The target was a DUF3224 domain-containing protein from a Verrucomicrobiota bacterium.

Target sequence: MCMKTNYWFNRNRLLAPLRRSFCTFAIAGVSLSLPNAQAGKAEPASGGFNPCFHYAGLPRQAGENLIIRFNVTVTTTGTFTGSAIGTELDIVHLDGSITLHGTAFFTGSVGGRSGTLLLTYTGKGSAVTGHENLHFVGRQGTDGLAGLHTEGTIEGDLVPAVGECDVSGAGTYNGHILLTP

Starting minibinder sequence: MDFMNLQAPAMFQALILILIFLVDNLEPTAKRMERGEASGSAVTDAKLKFLKDEVEALQDFMDENPDKDFSDETKELLRRSKRLYRRIKKAKA

Co-folded model of the target and the binder:
């Protein structure tokens, strides 16, 4: 049960469009029993992520939209253990709704295998609630991640900026990895 | 346009531009609502909350940096944005 959806609603307005937080927690429960699996079965992936955003230039107005670019760094835990560095483009509408996409270069381990992985993602959010939902795919792995493919979803909230981040976030991801033999 | 007397962090500059975006887009509609030329729904509750939250973000930033010398333009933007919020809220009631 989510008891608190926005614990920042009177103090978290620093850069308000991207600093809202609320408790929206949709765990897409991926529970795989270990059956007699056939070859090539996907393995579940889940964990936490903490993005740190820096503005990559100033917001630019285009009609009733605001275009914002970010440099992003992410720390992940769980199935993906490591960090990612990338860029994101946000389109913020006058009502505070957000559409976004980004690319991130992951370095670390996935299911105990080490290497790098290219992640791309798209999503929606709200500057008013601070909640974002993203869909990601990953491919082009190196070293221990060679031949790894992944896809999943991310549920997250913008939180007060931490340290030197312009905007911070916290959330969870759920998805699958497929290792090609 | 000079919103800051000091080299500003990127976050502050973005706040200023976001508030300008909101004011420029909402103020004409607020005027029509006050003249009875647009309904109270012409500025949705979501748009009004976005304005409120950004006003509070700028106010909080300035409160957290009392030793900074904020420009007259910044102070005027904050004042104008607060006034715009109240105008819209009144016109919707």
């Amino acid at each position: 049960m989510c008891m608190k959806t926005n614990y920042w609603f009177n103090r978290n307005r620093l850069l308000a469009p991207l600093r809202r937080s609320f408790c929206t927690f949709a765990i897409a429960g991926v529970s795989l029993s270990l059956p007699n699996a056939q070859a090539g079965k996907a393995e579940p992936a889940s964990g936490g992520f903490n993005p740190c955003f820096h503005y990559a230039g100033l917001p630019r107005q285009a009609g009733e939209n605001l275009i914002i670019r970010f440099n992003v760094t992410v720390t992940t835990t769980g199935t993906f253990t490591g960090s990612a560095i990338g860029t994101e483009l946000d389109i913020v509408h006058l009502d505070g709704s957000i559409t976004l996409h980004g690319t991130a270069f992951f370095t670390g381990s996935v299911g105990g295998r080490s290497g790098t992985l290219l992640l791309t993602y798209t999503g929606k959010g709200s500057a008013v609630t601070g909640h974002e939902n993203l869909h990601f795919v990953g491919r082009q792995g190196t070293d221990g991640l060679a031949g790894l493919h992944t896809e999943g979803t991310i549920e997250g909230d913008l939180v007060p900026a931490v340290g030197e981040c312009d905007v911070s976030g916290a959330g969870t991801y759920n998805g699958h990895i497929l290792l090609t033999p | 346009m000079d919103f800051m007397n000091l080299q500003a962090p990127a976050m502050f500059q973005a706040l200023i531009l976001i508030l300008i975006f909101l004011v420029d887009n909402l103020e004409p509609t607020a005027k029509r609502m006050e003249r009875g030329e647009a309904s109270g729904s012409a500025v949705t509750d979501a748009k009004l909350k976005f304005l409120k939250d950004e006003v509070e973000a700028l106010q909080d930033f300035m409160d957290e940096n009392p030793d900074k010398d904020f420009s007259d333009e910044t102070k005027e933007l904050l004042r104008r944005s607060k006034r715009l919020y109240r105008r819209i809220k009144k016109a919707k009631a």

All structures were computer models, and effects on binding were predicted from them rather than measured.

## Mutant Q13→I

With binder change Q13→I, predicted affinity fell far below that of the starting design. Q13, in helix 1, had rested against target L58, whereas the mutant could not be placed reliably on the target. Although isoleucine might seem a natural partner for leucine, its branch close to the backbone may have suited this spot less well than the longer, flexible glutamine.

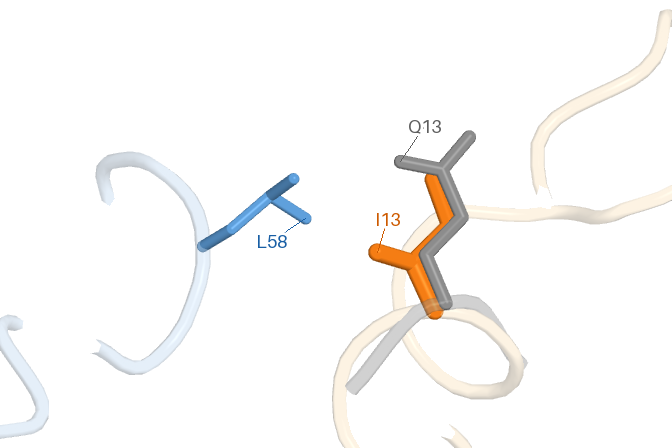
Binder Q13→I overlaid on the earlier pose, with the old side chain in gray, the new one in orange and target L58 in blue. In every panel, a dashed line is a polar contact in that particular model; some don't hold up in repeat predictions, and the text doesn't count them.

## Mutant I18→L, E56→Y

The second model combined I18→L with E56→Y, and the pair appeared to impair binding. In the starting binder, I18 of helix 1 contacted target L66, and E56 of helix 2 formed a salt bridge with target R13. No dependable complex emerged for the mutant. Either the reshaped hydrophobic side chain or the lost charge could have been responsible.

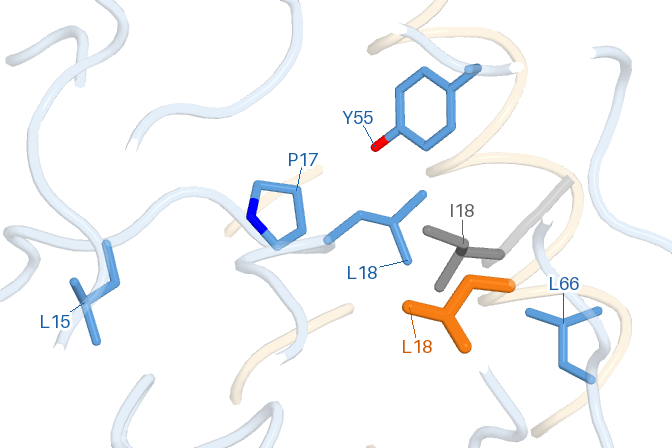
Binder I18→L with target L15, P17, L18, Y55 and L66.

## Mutant N25→E

The N25→E mutant was predicted to bind much less strongly than the starting design. Binder N25, in helix 1, had lain against target L94, but with glutamate the binding arrangement became uncertain. A longer, charged side chain may have been hard to accommodate beside a hydrophobic loop residue.

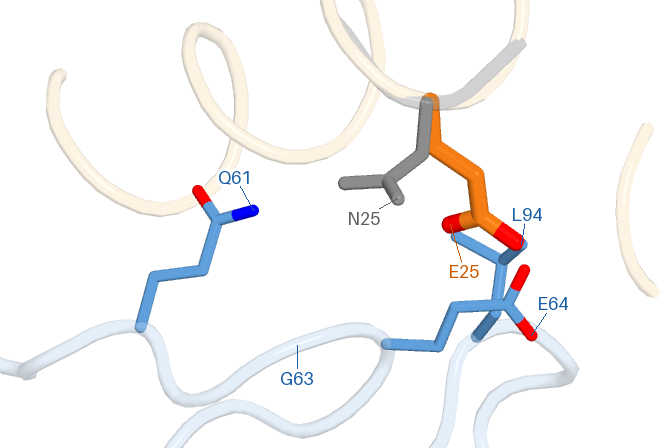
Binder N25→E superimposed on the earlier pose, near target Q61, G63, E64 and L94.

## Mutant F50→I

For F50→I, computed affinity was greatly diminished relative to the start. From helix 2, binder F50 had reached target V92, G96 and A127, and the isoleucine mutant had no well-defined position on the target. Hydrophobicity alone seemed insufficient, perhaps because a smaller, branched side chain could not span the surface covered by the flat ring.

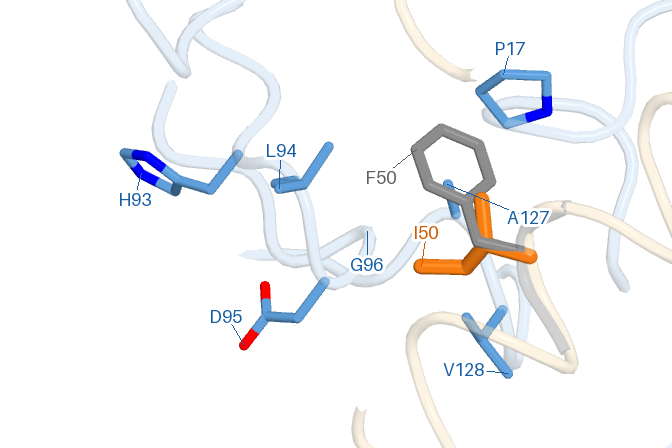
Binder F50→I on the earlier pose, with target residues including L94, G96, A127 and V128.

## Mutant F50→Q

When F50→Q was modeled, it appeared to weaken binding severely. No trustworthy placement was found to show what replaced the ring's contacts with target V92, G96 and A127. Glutamine is flexible but polar, and together with the isoleucine result this suggested that the site called for a broad, nonpolar face.

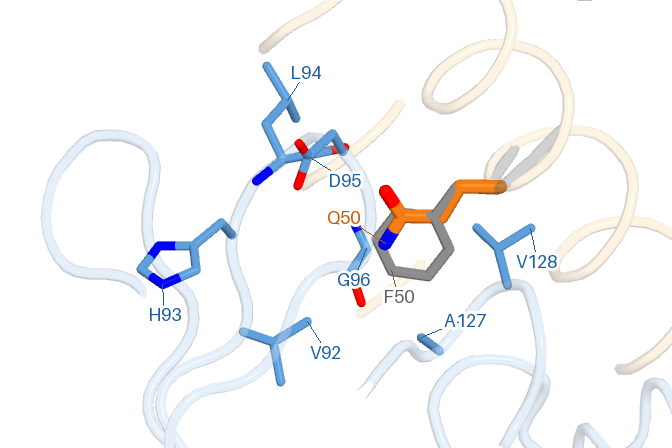
Binder F50→Q on the earlier pose, beside target V92 to G96, A127 and V128.

## Mutant F21→M

The F21→M mutant was expected to bind far more weakly than the starting design. Binder F21, in helix 1, had nestled among target Q61, E64, N65, L66 and L94, linking separate stretches of the target chain. The methionine complex could not be modeled with confidence. A thin, flexible chain presumably filled this space less well than a rigid aromatic ring.

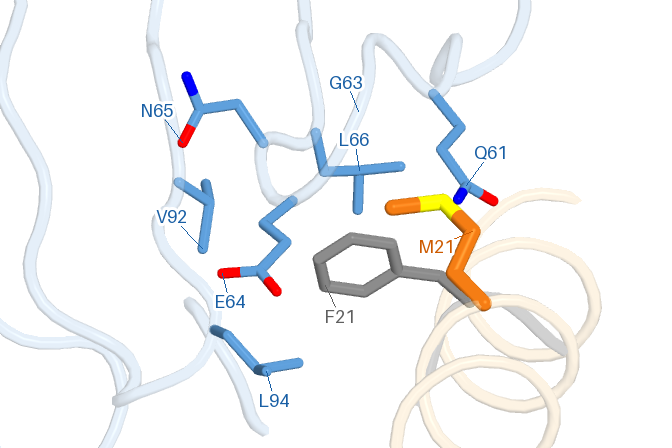
Binder F21→M laid over the earlier pose, among target residues including Q61, E64, N65, L66 and L94.

## Mutant N25→F

With N25→F, predicted affinity dropped sharply from that of the start. Phenylalanine might in principle have extended the contact between binder N25 and target L94, yet no convincing bound arrangement was obtained. Since a charged and an aromatic replacement both fared badly, the position may have depended on the small size or neutral amide of asparagine.

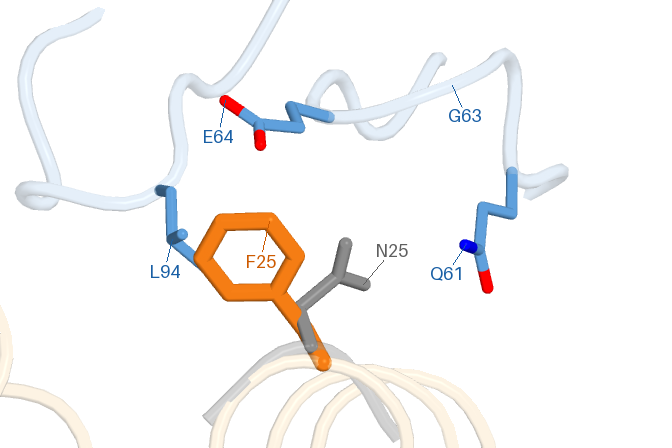
Binder N25→F on the earlier pose, with target Q61, G63, E64 and L94.

## Mutant A8→R

Modeled next was A8→R, and it appeared to enhance binding. Binder A8, in the loop before helix 1, had made no consistent contact, whereas arginine grazed target A161 and C165. The binder also shifted, bringing its A46 against target D95 and drawing its L26 away from target L94. The long side chain may have helped by reaching the target loop, although such light contacts hardly explained the gain alone. This mutant became the best design so far.

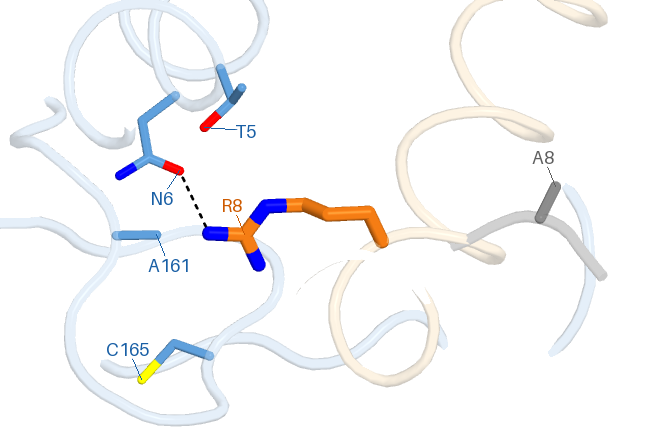
Binder A8→R near target T5, N6, A161 and C165, with the old binder laid onto the new pose.

## Mutant L15→P, A46→F

The mutant adding L15→P and A46→F was predicted to bind much less strongly than the best design so far. Binder L15, in helix 1, had touched target W8, and binder A46, in helix 2, had touched target D95. The new contacts could not be assigned reliably. Proline may have disrupted the helix, or phenylalanine may have crowded the target loop, but their effects were not separated. Neither change was kept.

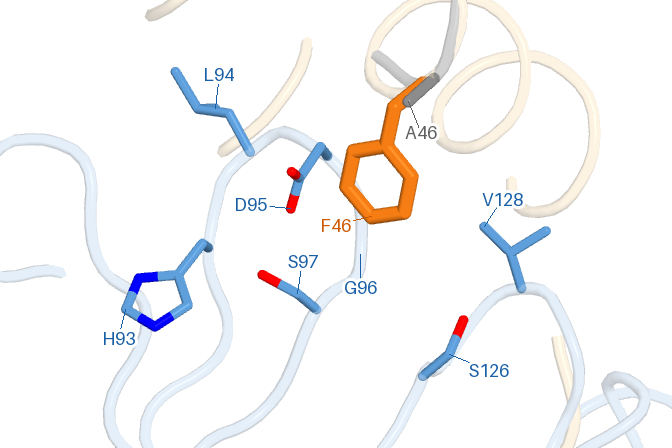
Binder A46→F superimposed on the earlier pose, beside target H93 to S97, S126 and V128.

## Mutant F21→M in the R8 background

For F21→M in the binder carrying R8, computed affinity was far below that of the best design so far. Here F21 had contacted target H93 as well as Q61, E64, N65, L66 and L94, and methionine again left the complex ill defined. The agreement between backgrounds supported a need for the ring's bulk and shape.

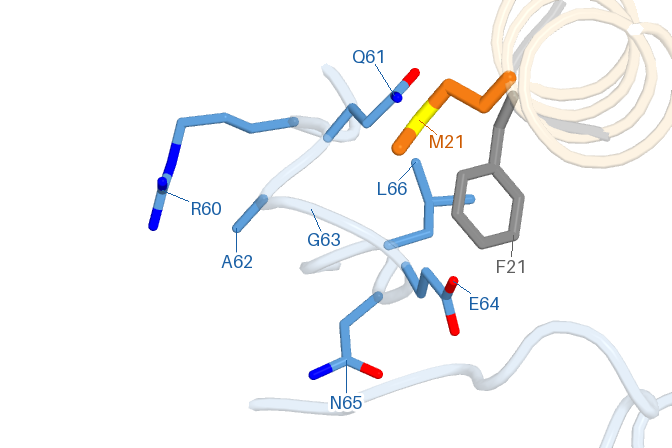
Binder F21→M on the earlier pose, alongside target R60 to L66.

## Mutant M11→A, K49→I

M11→A and K49→I were modeled together and appeared to strengthen binding. Binder M11, in helix 1, had leaned on target W8 and F9, while alanine, in a shifted pose, lightly brushed target Y55 and D166. In helix 2, binder I49 met target V128, as lysine had. The smaller alanine may have let the binder settle differently, and isoleucine plausibly offered valine a better hydrophobic partner, but neither could be credited alone. Both changes were carried forward with R8.

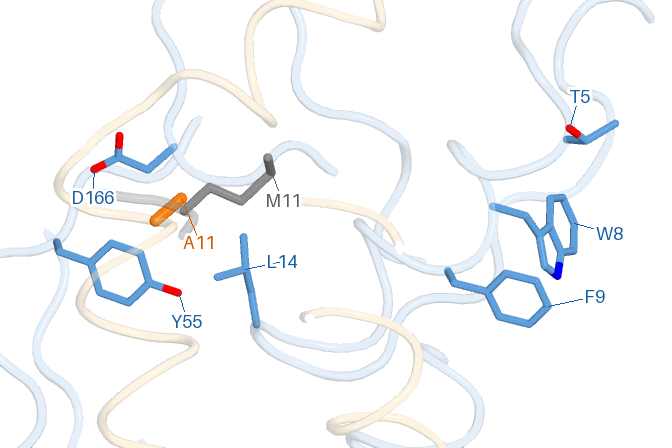
Binder M11→A with target T5, W8, F9, L14, Y55 and D166.

## Mutant N25→E in the R8, A11, I49 background

In this background, the N25→E mutant was expected to bind far less strongly than the best design so far. Binder N25 had by now been in contact with target E64 as well as L94, and glutamate once more gave no credible placement. Repulsion from E64 may have contributed, although limited room would better account for the phenylalanine result too. Asparagine was retained.

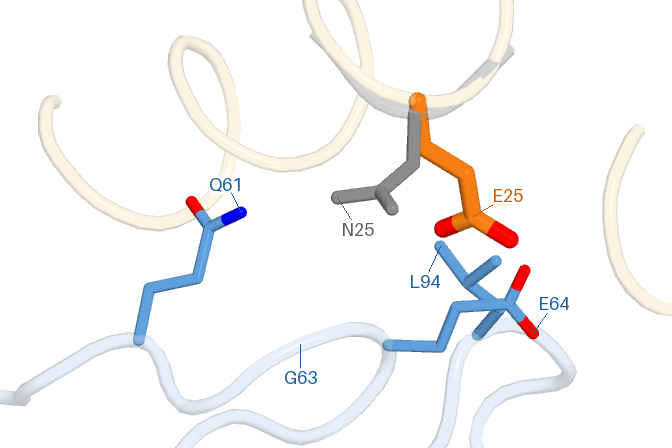
Binder N25→E laid over the earlier pose, with target Q61, G63, E64 and L94.

## Mutant E54→M

With E54→M, predicted affinity improved greatly over the best design so far. Binder E54, in helix 2, had formed a salt bridge with target R20 in the starting design, but by this stage only skimmed target N12 and L14. Methionine itself made no persistent contact. The pose shifted, however, so that binder D2 met target P160 and formed a backbone-to-backbone hydrogen bond with target A161, while binder F3 settled against target L158. Binder A46 lost its contact with target D95.

The benefit therefore seemed indirect. Removing a charge that no longer had a partner, or stabilizing the helix, may have favored an orientation that engaged the binder's N-terminal loop. The change was kept.

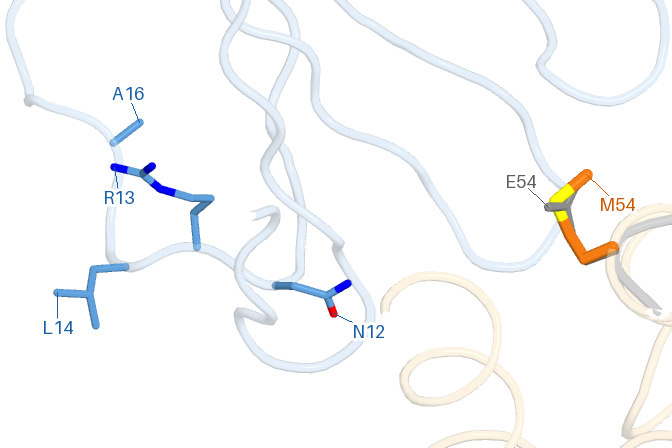
Binder E54→M with target N12, R13, L14 and A16.

## Mutant F3→I, K47→Y

The next model paired F3→I with K47→Y, and binding appeared heavily impaired. Binder I3 kept the loop's contacts with target L158 and V159, and binder Y47, in helix 2, kept those of lysine with target L94 and D95. Elsewhere, binder D2 parted from target P160, and binder D24 lost its hydrogen bond to target Q61. Altered side-chain shapes may have disturbed the wider fit, but the contacts did not fully explain so large a decline or identify the change responsible. Both were discarded.

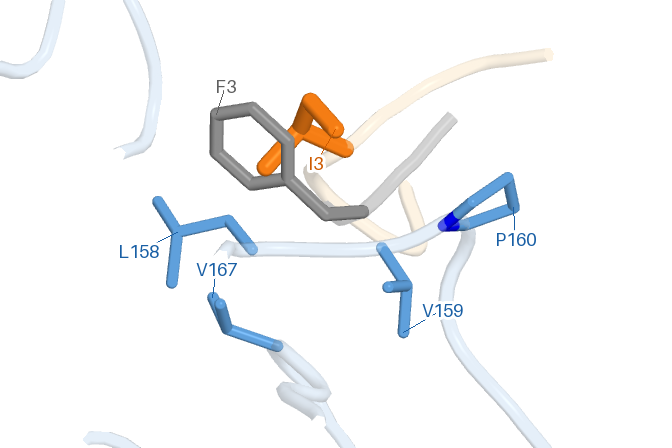
Binder F3→I near target L158, V159, P160 and V167, with the old binder laid onto the new pose.

## Mutant R8→H

The R8→H mutant was predicted to bind about as strongly as the best design so far. Binder R8 had lain against target E164 and D166, forming a hydrogen bond to the backbone of the former and a salt bridge with the latter. Histidine preserved both interactions with E164 and made a hydrogen bond to D166, although the backbone bond between binder D2 and target A161 was lost. Hydrogen bonding thus seemed sufficient here without a full positive charge. R8 remained in place.

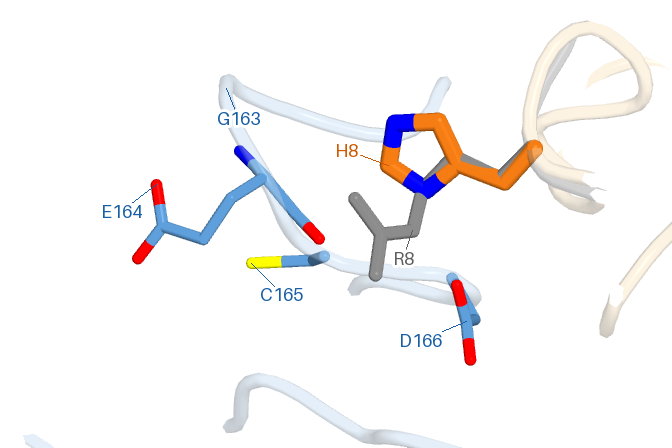
Binder R8→H beside target G163, E164, C165 and D166, with the old binder laid onto the new pose.

## Mutant K47→E, D53→E

With K47→E and D53→E, computed affinity stayed close to that of the best design so far. In helix 2, binder E47 contacted target L94 and D95 as lysine had, and binder E53, like aspartate, only grazed target V128. Binder I49 lost its contact with V128. Tolerance of a charge reversal beside D95 suggested that position 47 contributed mainly through the flexible aliphatic part of its side chain, although compensation between the changes could not be excluded. Neither was adopted.

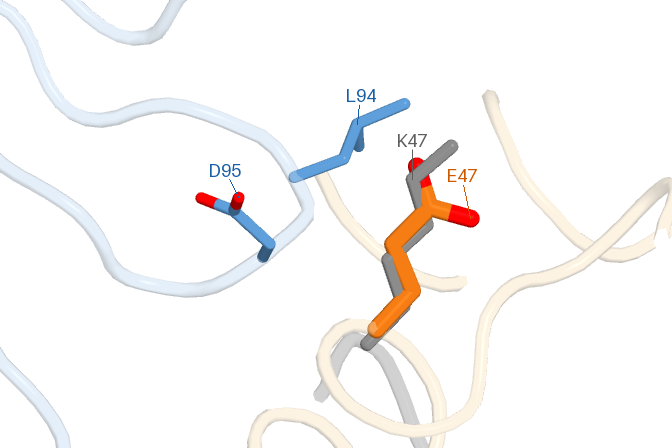
Binder K47→E with target L94 and D95.

## The resulting design and the target's preferences

The best design overall carried A8→R, M11→A, K49→I and E54→M, and was predicted to bind far more strongly than the start.

Final sequence: MDFMNLQRPAAFQALILILIFLVDNLEPTAKRMERGEASGSAVTDAKLIFLKDMVEALQDFMDENPDKDFSDETKELLRRSKRLYRRIKKAKA

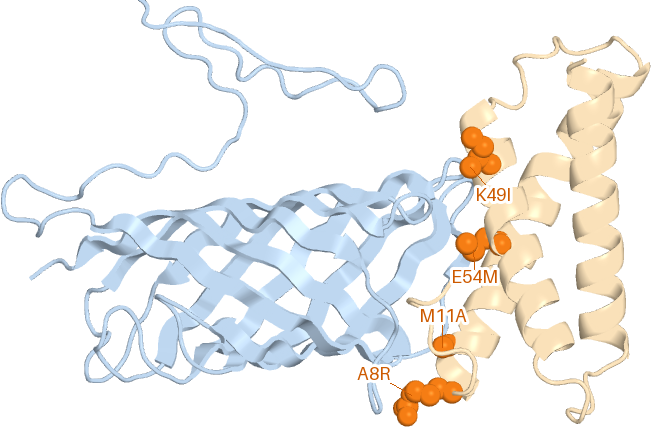
The whole final complex, with the target in pale blue, the binder in pale orange and side chains that differ from the start as orange spheres.

The predictions favored a binder anchored by two aromatic rings, with F21 between the target's Q61 to L66 segment and L94, and F50 across its V92 to G96 segment, A127 and V128. Along helix 1 they preferred neutral amides, with Q13 against target L58 and the compact N25 against target E64 and L94. They also favored an N-terminal loop engaged with target L158 to D166, through binder D2, F3, N5 and a hydrogen-bonding arginine or histidine at position 8. A small residue at binder position 11 and a hydrophobic one at 49 were supported only as a pair, while methionine was preferred to glutamate at 54 despite lacking a steady contact.

The models disfavored replacing either anchoring ring with the nonaromatic residues tried, enlarging N25, or placing isoleucine at binder position 13. They also argued against I18→L with E56→Y, L15→P with A46→F, and F3→I with K47→Y, in each case as a combination.